Substitutions in a minibinder against a Rhodocyclales anti-sigma factor antagonist

The site on this Rhodocyclales anti-sigma factor antagonist poses a problem of mixed chemistry. It is a largely helical surface where leucines, alanines and cysteines lie among polar and charged groups, so a binder has to cover nonpolar patches without stranding hydrogen-bonding partners. All structures and binding effects described here were computed, and none was measured.

Target sequence: MSLDIARDDGQIRVRFSDELNIYTAAAVKDALLALPADGTPCRLDLGDVIEIDCAGLQVVLAALRSLPASTLEACSTPVRDCFALCGLDALLPAAPTSSGAQ

Starting 83-residue binder: MKLSKKQYARILLFALAQNPEGAVKLLVDTGFMTVEEIKEALEIGEKELPEYYEKAKKKNEEEPGKDFKDYVIEMAEEAAKEN

A model of the two together, with the target as the first chain:
């Protein structure tokens, strides 16, 4: 799992890569908890996530809840499928232009 | 992000069915749900999502002498004490 955090023009962008699952969720959770919860805009890019499970979903949802100015910028096909299983399709961004995770 | 109470219940029950030994701890540790929200979600899930509720309950039957809701609430309270 790669987690790339960048700060740009008063915004934070977090890029998730590879597996977001029970084996990586704790490290991802710790990194997200270190982000400021002061209303700084935060874009969560999940377009490169190739695998996600329930633990990964919970971490993403926790970030969205704890960071009120956060948004989902992109979601790969595995991420979108996971959201659909939980009835969360309304939270998904517009369909990605990428082919998604392979 | 705004989720309905029914959506929280669905997430809780889905997580309990998929990861019965760790789901509740992760929900609390990440701050996604409080103990009180988990209690409410169990009640809503039982009433409004009976198929999901029964599936989660069946997956967590390893302790037959313990009530399913009490078991889930105990895990949530234990996780909250560590935070």
């Amino acid at each position: 799992m790669s987690l790339d955090i960048a700060r740009d023009d008063g915004q934070i962008r977090v890029r998730f890569s590879d597996e977001l699952n029970i084996y990586t969720a704790a490290a991802v959770k710790d990194a997200l908890l270190a982000l400021p919860a002061d209303g700084t805009p935060c874009r969560l890019d999940l377009g490169d996530v190739i695998e996600i499970d329930c633990a990964g979903l919970q971490v993403v949802l926790a970030a969205l809840r704890s960071l009120p100015a956060s948004t989902l910028e992109a979601c790969s096909t595995p991420v979108r499928d996971c959201f659909a299983l939980c009835g969360l399709d309304a939270l998904l961004p517009a369909a990605p232009t990428s082919s998604g995770a392979q | 992000m705004k989720l309905s109470k029914k959506q929280y219940a669905r997430i809780l029950l889905f997580a309990l069915a998929q990861n019965p030994e760790g789901a509740v701890k992760l929900l609390v540790d990440t701050g996604f749900m409080t103990v009180e929200e988990i209690k409410e979600a169990l009640e809503i899930g039982e009433k409004e999502l009976p198929e999901y509720y029964e599936k989660a309950k069946k997956k967590n039957e390893e302790e037959p002498g313990k009530d399913f809701k009490d078991y889930v609430i105990e895990m949530a309270e234990e996780a909250a004490k560590e935070n």

At the start, the binder's first helix lay against target Cys54, Leu61, Leu85, Cys86 and Leu88, and its second against target Lys29, Ala55, Gln58 and Ala62. Each mutant was built on the best design so far and compared with it.

The first mutant was N19H/L27A. Binder Asn19, in the loop after helix 1, only grazed target Ile22, while Leu27 in helix 2 packed against target Gln58. The pair was predicted to be strongly beneficial for binding, and it was carried forward. His19 packed against target Ile22 and Cys54 and hydrogen-bonded to Asp53, while the backbones of binder Ala23 and Ala27 bonded to Gln58. An imidazole suits a spot with both nonpolar and acidic neighbours, and less bulk at 27 may have let helix 2 settle, but the two effects were not separated.

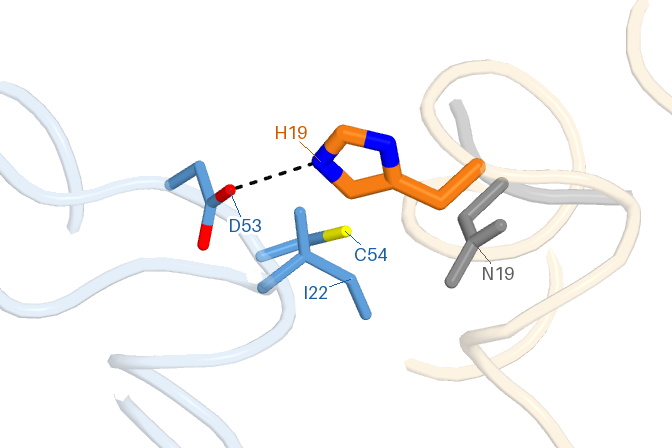
N19H near target Ile22, Asp53 and Cys54, with the old side chain in gray, the new one in orange and target residues in blue. Only one of the repeated predictions is pictured each time, with dashes for its possible hydrogen bonds; the discussion ignores those that don't recur across predictions.

D29N altered a helix 2 aspartate that just brushed target Lys29. Applied to this binder, it was predicted to be neutral and was not kept. The asparagine was equally peripheral, which suggests that the negative charge had contributed little.

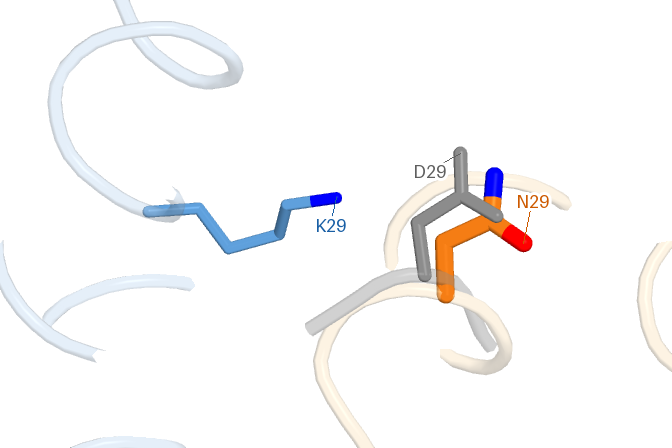
D29N beside target Lys29.

L26N/T30V also lay in helix 2, where Leu26 rested on target Ala25, Ala55 and Val59, and Thr30 on target Lys29. The mutant produced tighter modelled binding and became the best design so far. Asn26 hydrogen-bonded to target Gln58 and the backbone of Ala55, while Val30 packed against Lys29, Gln58 and Val59. The backbone of binder Asp29 also gained a bond to target Lys29. Swapping the polar and nonpolar positions may have matched each to its surroundings.

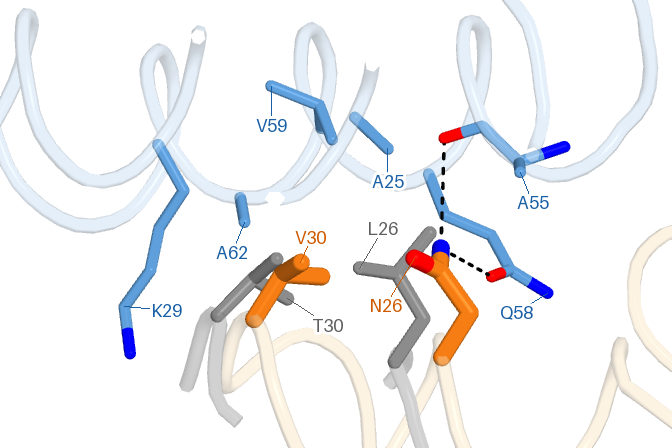
L26N/T30V with target Ala25, Lys29, Ala55, Gln58, Val59 and Ala62.

A15K/Y52Q replaced a helix 1 alanine lying against target Cys54 and a helix 4 tyrosine at the fringe of target Leu85. The calculations predicted much weaker binding, and the mutant was dropped. No reliable bound arrangement emerged, so there were no new contacts to interpret. A long, charged lysine might fit poorly against Cys54, though losing the tyrosine could also have mattered.

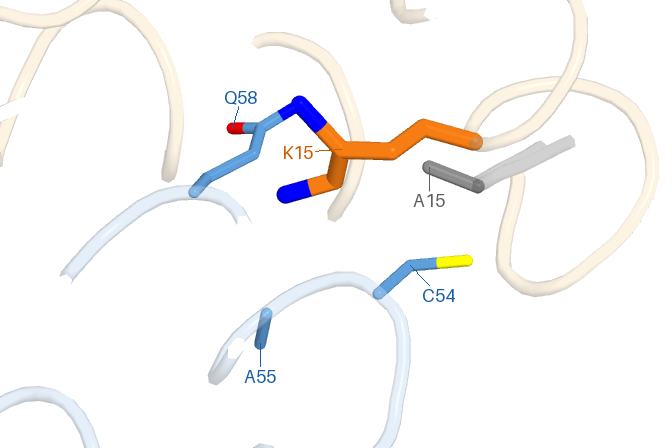
A15K with target Cys54, Ala55 and Gln58.

D29N returned in D29N/E37R. Binder Asp29 now bonded to target Lys29 through its backbone, and Glu37 in helix 3 formed a salt bridge with target Arg65. Per the model, the pair probably boosted affinity, and both substitutions were kept. Asn29 retained the backbone bond, while Arg37 put a positive charge close to Arg65, which would ordinarily be unfavorable. Elsewhere, binder Gly31 gained a backbone bond to Arg65 and Ile11 reached target Gln58, but Ala15, Gln18 and His19 each lost some packing. These contacts do not clearly explain the gain, and D29N had been neutral alone only in an earlier background.

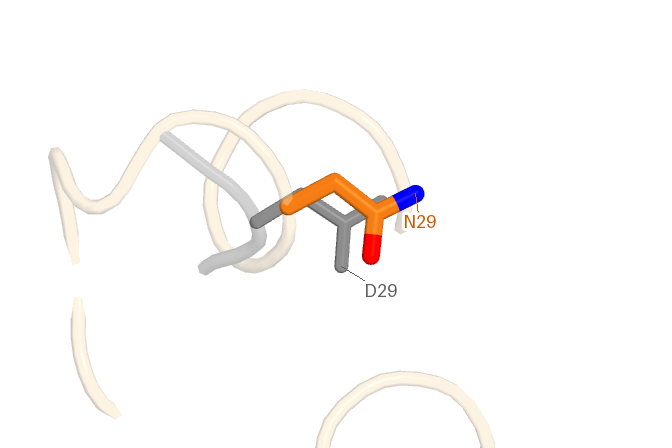
D29N, with no target residue close enough to be drawn.

In H19Y/A27L, the outgoing histidine touched target Ile22 and bonded to Asp53, and the alanine sat at the edge of target Gln58. Relative to the best design so far, the pair was predicted to be highly detrimental and was set aside. Tyr19 kept the bond to Asp53 and packed more widely, and Leu27 packed against Gln58. However, binder Ile11 lost target Gln58 and Val30 lost target Ala25. The larger side chains may have made their own contacts at the expense of the surrounding fit.

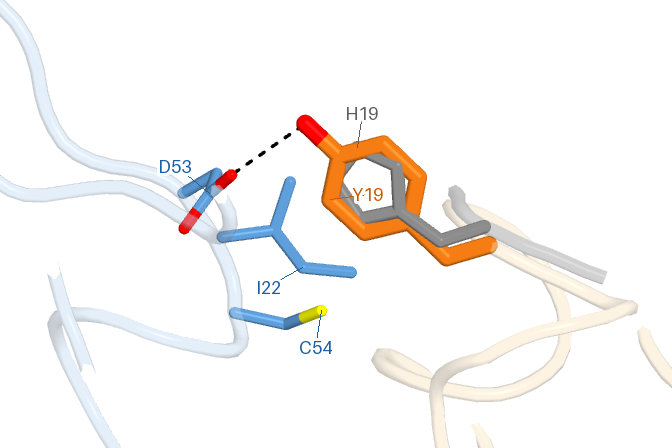
H19Y with target Ile22, Asp53 and Cys54.

R10Y/I11E changed neighbours in helix 1. Arg10 bonded to the backbone of target Leu85 and lay against Cys86, while Ile11 packed against target Gln58, Cys86 and Leu88. On this binder the pair was predicted to be detrimental, and it was not retained. Tyr10 still touched Cys86 but made no backbone bond. Glu11 hydrogen-bonded to Gln58 and lost Leu88. That new bond may not have repaid the lost one and the cost of a carboxylate in nonpolar surroundings.

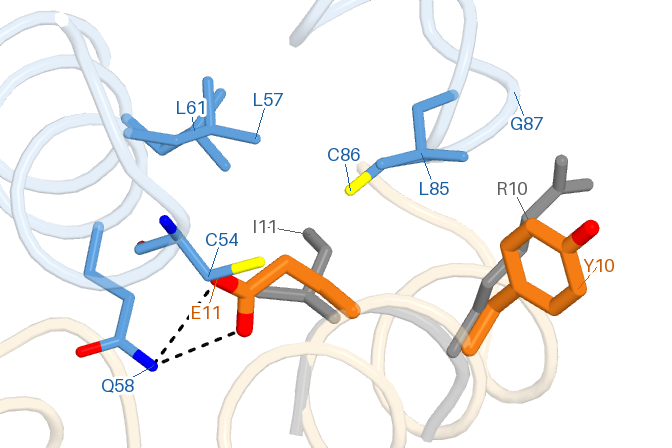
R10Y/I11E with target Cys54, Leu57, Gln58, Leu61, Leu85, Cys86 and Gly87.

F14I replaced a helix 1 phenylalanine that covered target Cys54, Leu85 and Cys86. It gave tighter predicted binding and was carried forward. Ile14 touched the same three residues, and binder Ile11 and Ala15 both gained contact with Cys54, although Gln18 stopped packing there. The smaller, still nonpolar side chain probably let the helix sit more snugly around that cysteine.

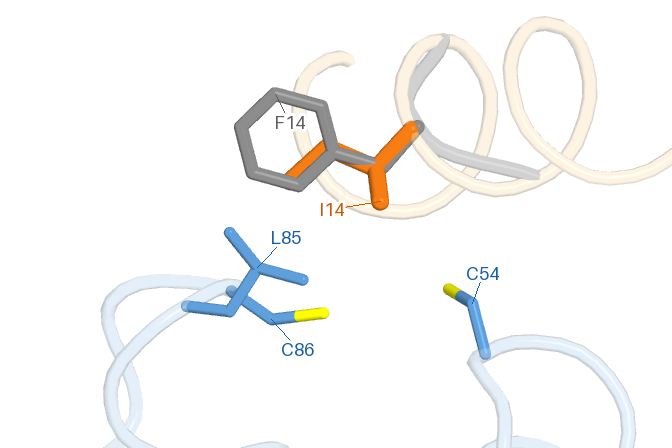
F14I with target Cys54, Leu85 and Cys86.

A23L/G31A involved a helix 2 alanine that skimmed target Ile22 and a loop glycine whose backbone bonded to target Arg65. In the computational screen, the pair weakened binding sharply and was discarded. Leu23 packed against target Ile22 and Ala55, and Ala31 kept the backbone bond, but binder Ile11 lost target Cys54 and Val30 lost target Ala25. The leucine may have shifted helix 2, or the loop may have needed a conformation that comes more easily to glycine.

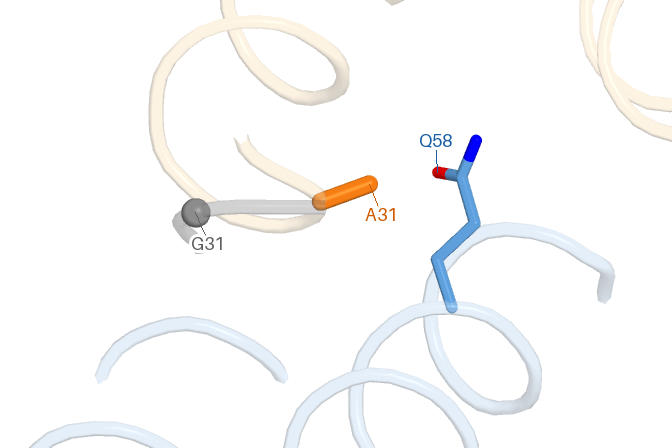
G31A near target Gln58.

F32V lay in the loop after helix 2, where Phe32 spanned target Gln58, Leu61 and Ala62 and bonded to Arg65 through its backbone. According to the model, it probably lowered affinity a great deal, so the phenylalanine stayed. Val32 kept Gln58 and the backbone bond but reached neither Leu61 nor Ala62, and binder Asn26 lost target Ile22. Valine appears too short to cover this nonpolar patch.

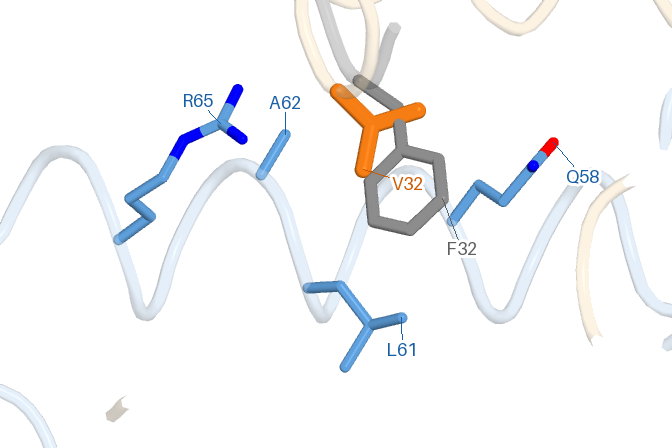
F32V with target Gln58, Leu61, Ala62 and Arg65.

N26D/Y52L came next. Binder Asn26 lay against target Ile22 and Ala55 and bonded to the Ala55 backbone, while Tyr52 had only a glancing contact with target Leu85. The pair was expected to be detrimental relative to the best design so far and was not adopted. Asp26 kept the packing but lost the bond, and Leu52 made no lasting contact. Aspartate cannot donate a hydrogen bond to a backbone carbonyl as asparagine can, which offers one explanation, though the tyrosine's share is unknown.

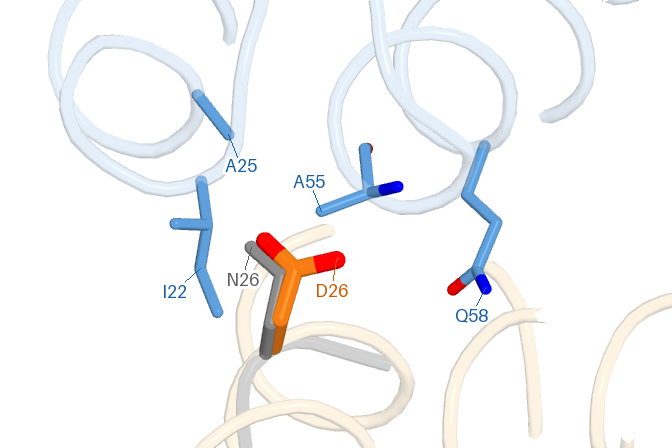
N26D with target Ile22, Ala25, Ala55 and Gln58.

A27L/V30T restored two starting residues in helix 2. Ala27 was barely in reach of target Gln58, and Val30 nestled against target Ala25, Lys29 and Val59. Applied to this binder, the pair was predicted to be very detrimental and was dropped. Leu27 packed against Gln58, and Thr30 bonded to Gln58 and, through its backbone, to Lys29, but lost Ala25 and Val59. Binder Asn26 traded its bond to target Ala55 for one to Gln58, and Ile11 lost target Cys54 and Gln58. The new polar contacts seem to have been a poor exchange for nonpolar packing.

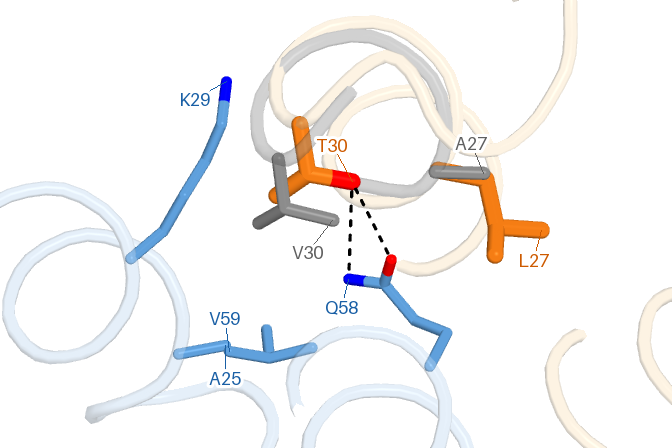
A27L/V30T with target Ala25, Lys29, Gln58 and Val59.

I14T/Q18D altered helix 1, where Ile14 covered target Cys54, Leu85 and Cys86, and Gln18 bonded to the Cys54 backbone. The mutant gave looser computed binding and was not kept. Thr14 no longer reached Cys86, and Asp18 had no persistent partner. Both side chains were smaller and more polar, and the aspartate may also have been repelled by nearby target Asp53.

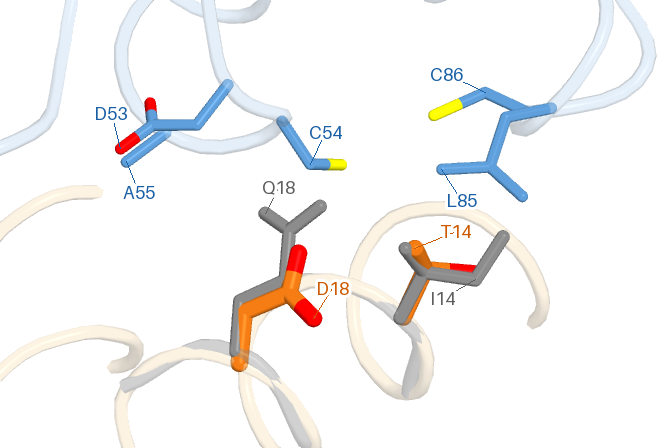
I14T/Q18D with target Asp53, Cys54, Ala55, Leu85 and Cys86.

R10E/N29Q replaced the binder arginine that bonded to the backbone of target Leu85 and the asparagine whose own backbone bonded to target Lys29. The screen predicted weaker binding, and the pair was left behind. Glu10 only skirted target Leu85, Cys86 and Gly87, and Gln29 lost its bond, although binder Val30 picked one up to Lys29. Binder Gln7 and Ile11 also lost packing. Backbone carbonyls at a helix end generally favor a positive donor, so glutamate was plausibly a poor match.

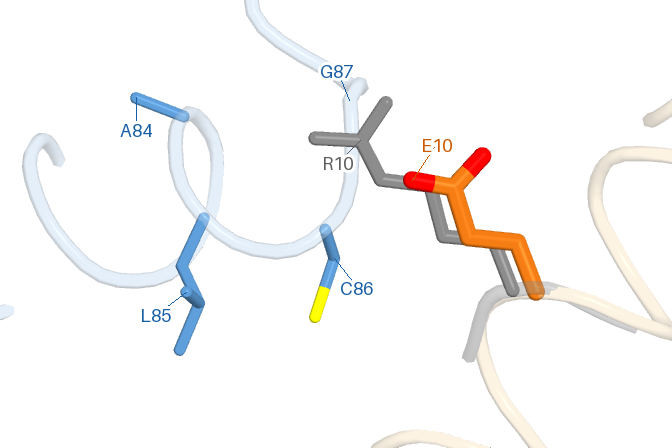
R10E with target Ala84, Leu85, Cys86 and Gly87.

Y8I/Q18K changed two hydrogen-bonding residues in helix 1: Tyr8, paired with target Arg65, and Gln18, paired with the backbone of target Cys54. Per the model, affinity probably fell steeply, and the mutant was discarded. Neither new residue held a stable contact, and binder Ile11 lost Cys54. Isoleucine has no hydroxyl and lysine cannot accept a hydrogen bond, so the helix may have lost two anchors at once.

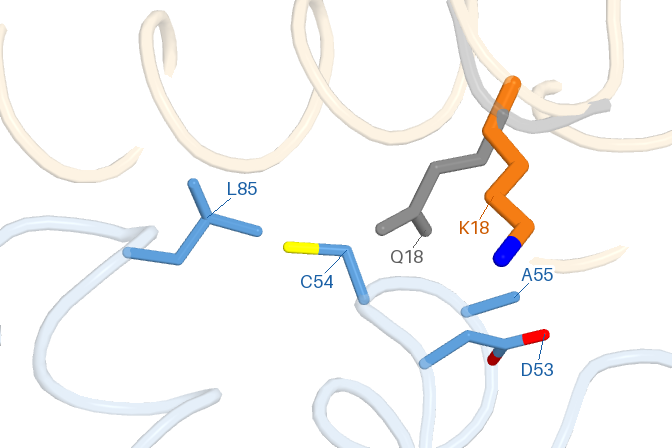
Q18K with target Asp53, Cys54, Ala55 and Leu85.

A15L/Q18N changed two binder residues facing target Cys54, the alanine packing against it and the glutamine bonding to its backbone. The pair was predicted to be strongly detrimental relative to the best design so far and was not kept. Leu15 touched Cys54 and Gln58, while Asn18 lost the bond and merely grazed target Leu85. Despite some new contacts nearby, binder Arg10 lost its bond to Leu85, and Met1 and Gln7 lost packing. Leucine may have displaced helix 1, and asparagine may have been too short to reach the Cys54 backbone.

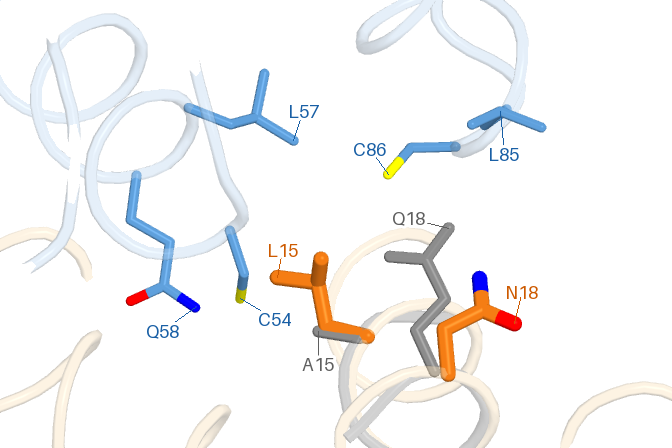
A15L/Q18N with target Cys54, Leu57, Gln58, Leu85 and Cys86, showing the old binder laid onto the new pose.

The best design overall was therefore the one reached with F14I, carrying F14I/N19H/L26N/L27A/D29N/T30V/E37R. It was predicted to bind far better than the starting binder, with a confidently modelled interface.

Final binder sequence: MKLSKKQYARILLIALAQHPEGAVKNAVNVGFMTVERIKEALEIGEKELPEYYEKAKKKNEEEPGKDFKDYVIEMAEEAAKEN

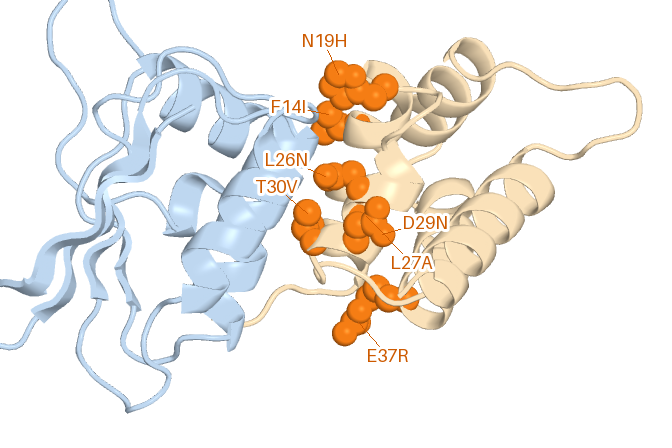
The final complex, with the target in pale blue, the binder in pale orange and side chains that differ from the start as orange spheres.

For this target, the predictions favored nonpolar side chains sized to each patch. Binder Ile11, Ile14 and Ala15 surrounded target Cys54, with the isoleucines extending across Leu85, Cys86 and Leu88. Val30 covered target Ala25 and Val59, Phe32 covered Leu61 and Ala62, and Met1 lay against Leu61, Leu64 and Leu91. The two single substitutions that changed predicted binding argued for an aliphatic residue at 14 and a large ring at 32.

Around this packing, the favored designs placed hydrogen bonds from binder Arg10, Gln18 and Asn26 to the target backbone at Leu85, Cys54 and Ala55, respectively. His19 paired with target Asp53, while Tyr8 and the backbone at 31 and 32 engaged target Arg65. The salt bridge from binder position 37 appeared dispensable. With the caution that these changes were tested in pairs, the predictions argued against extra bulk at 15, 19, 23, 27 and 31, acidic residues at 10, 11, 18 and 26, threonine at 14 or 30, and replacing Tyr8 or Gln18 with side chains that gave up their hydrogen bonds.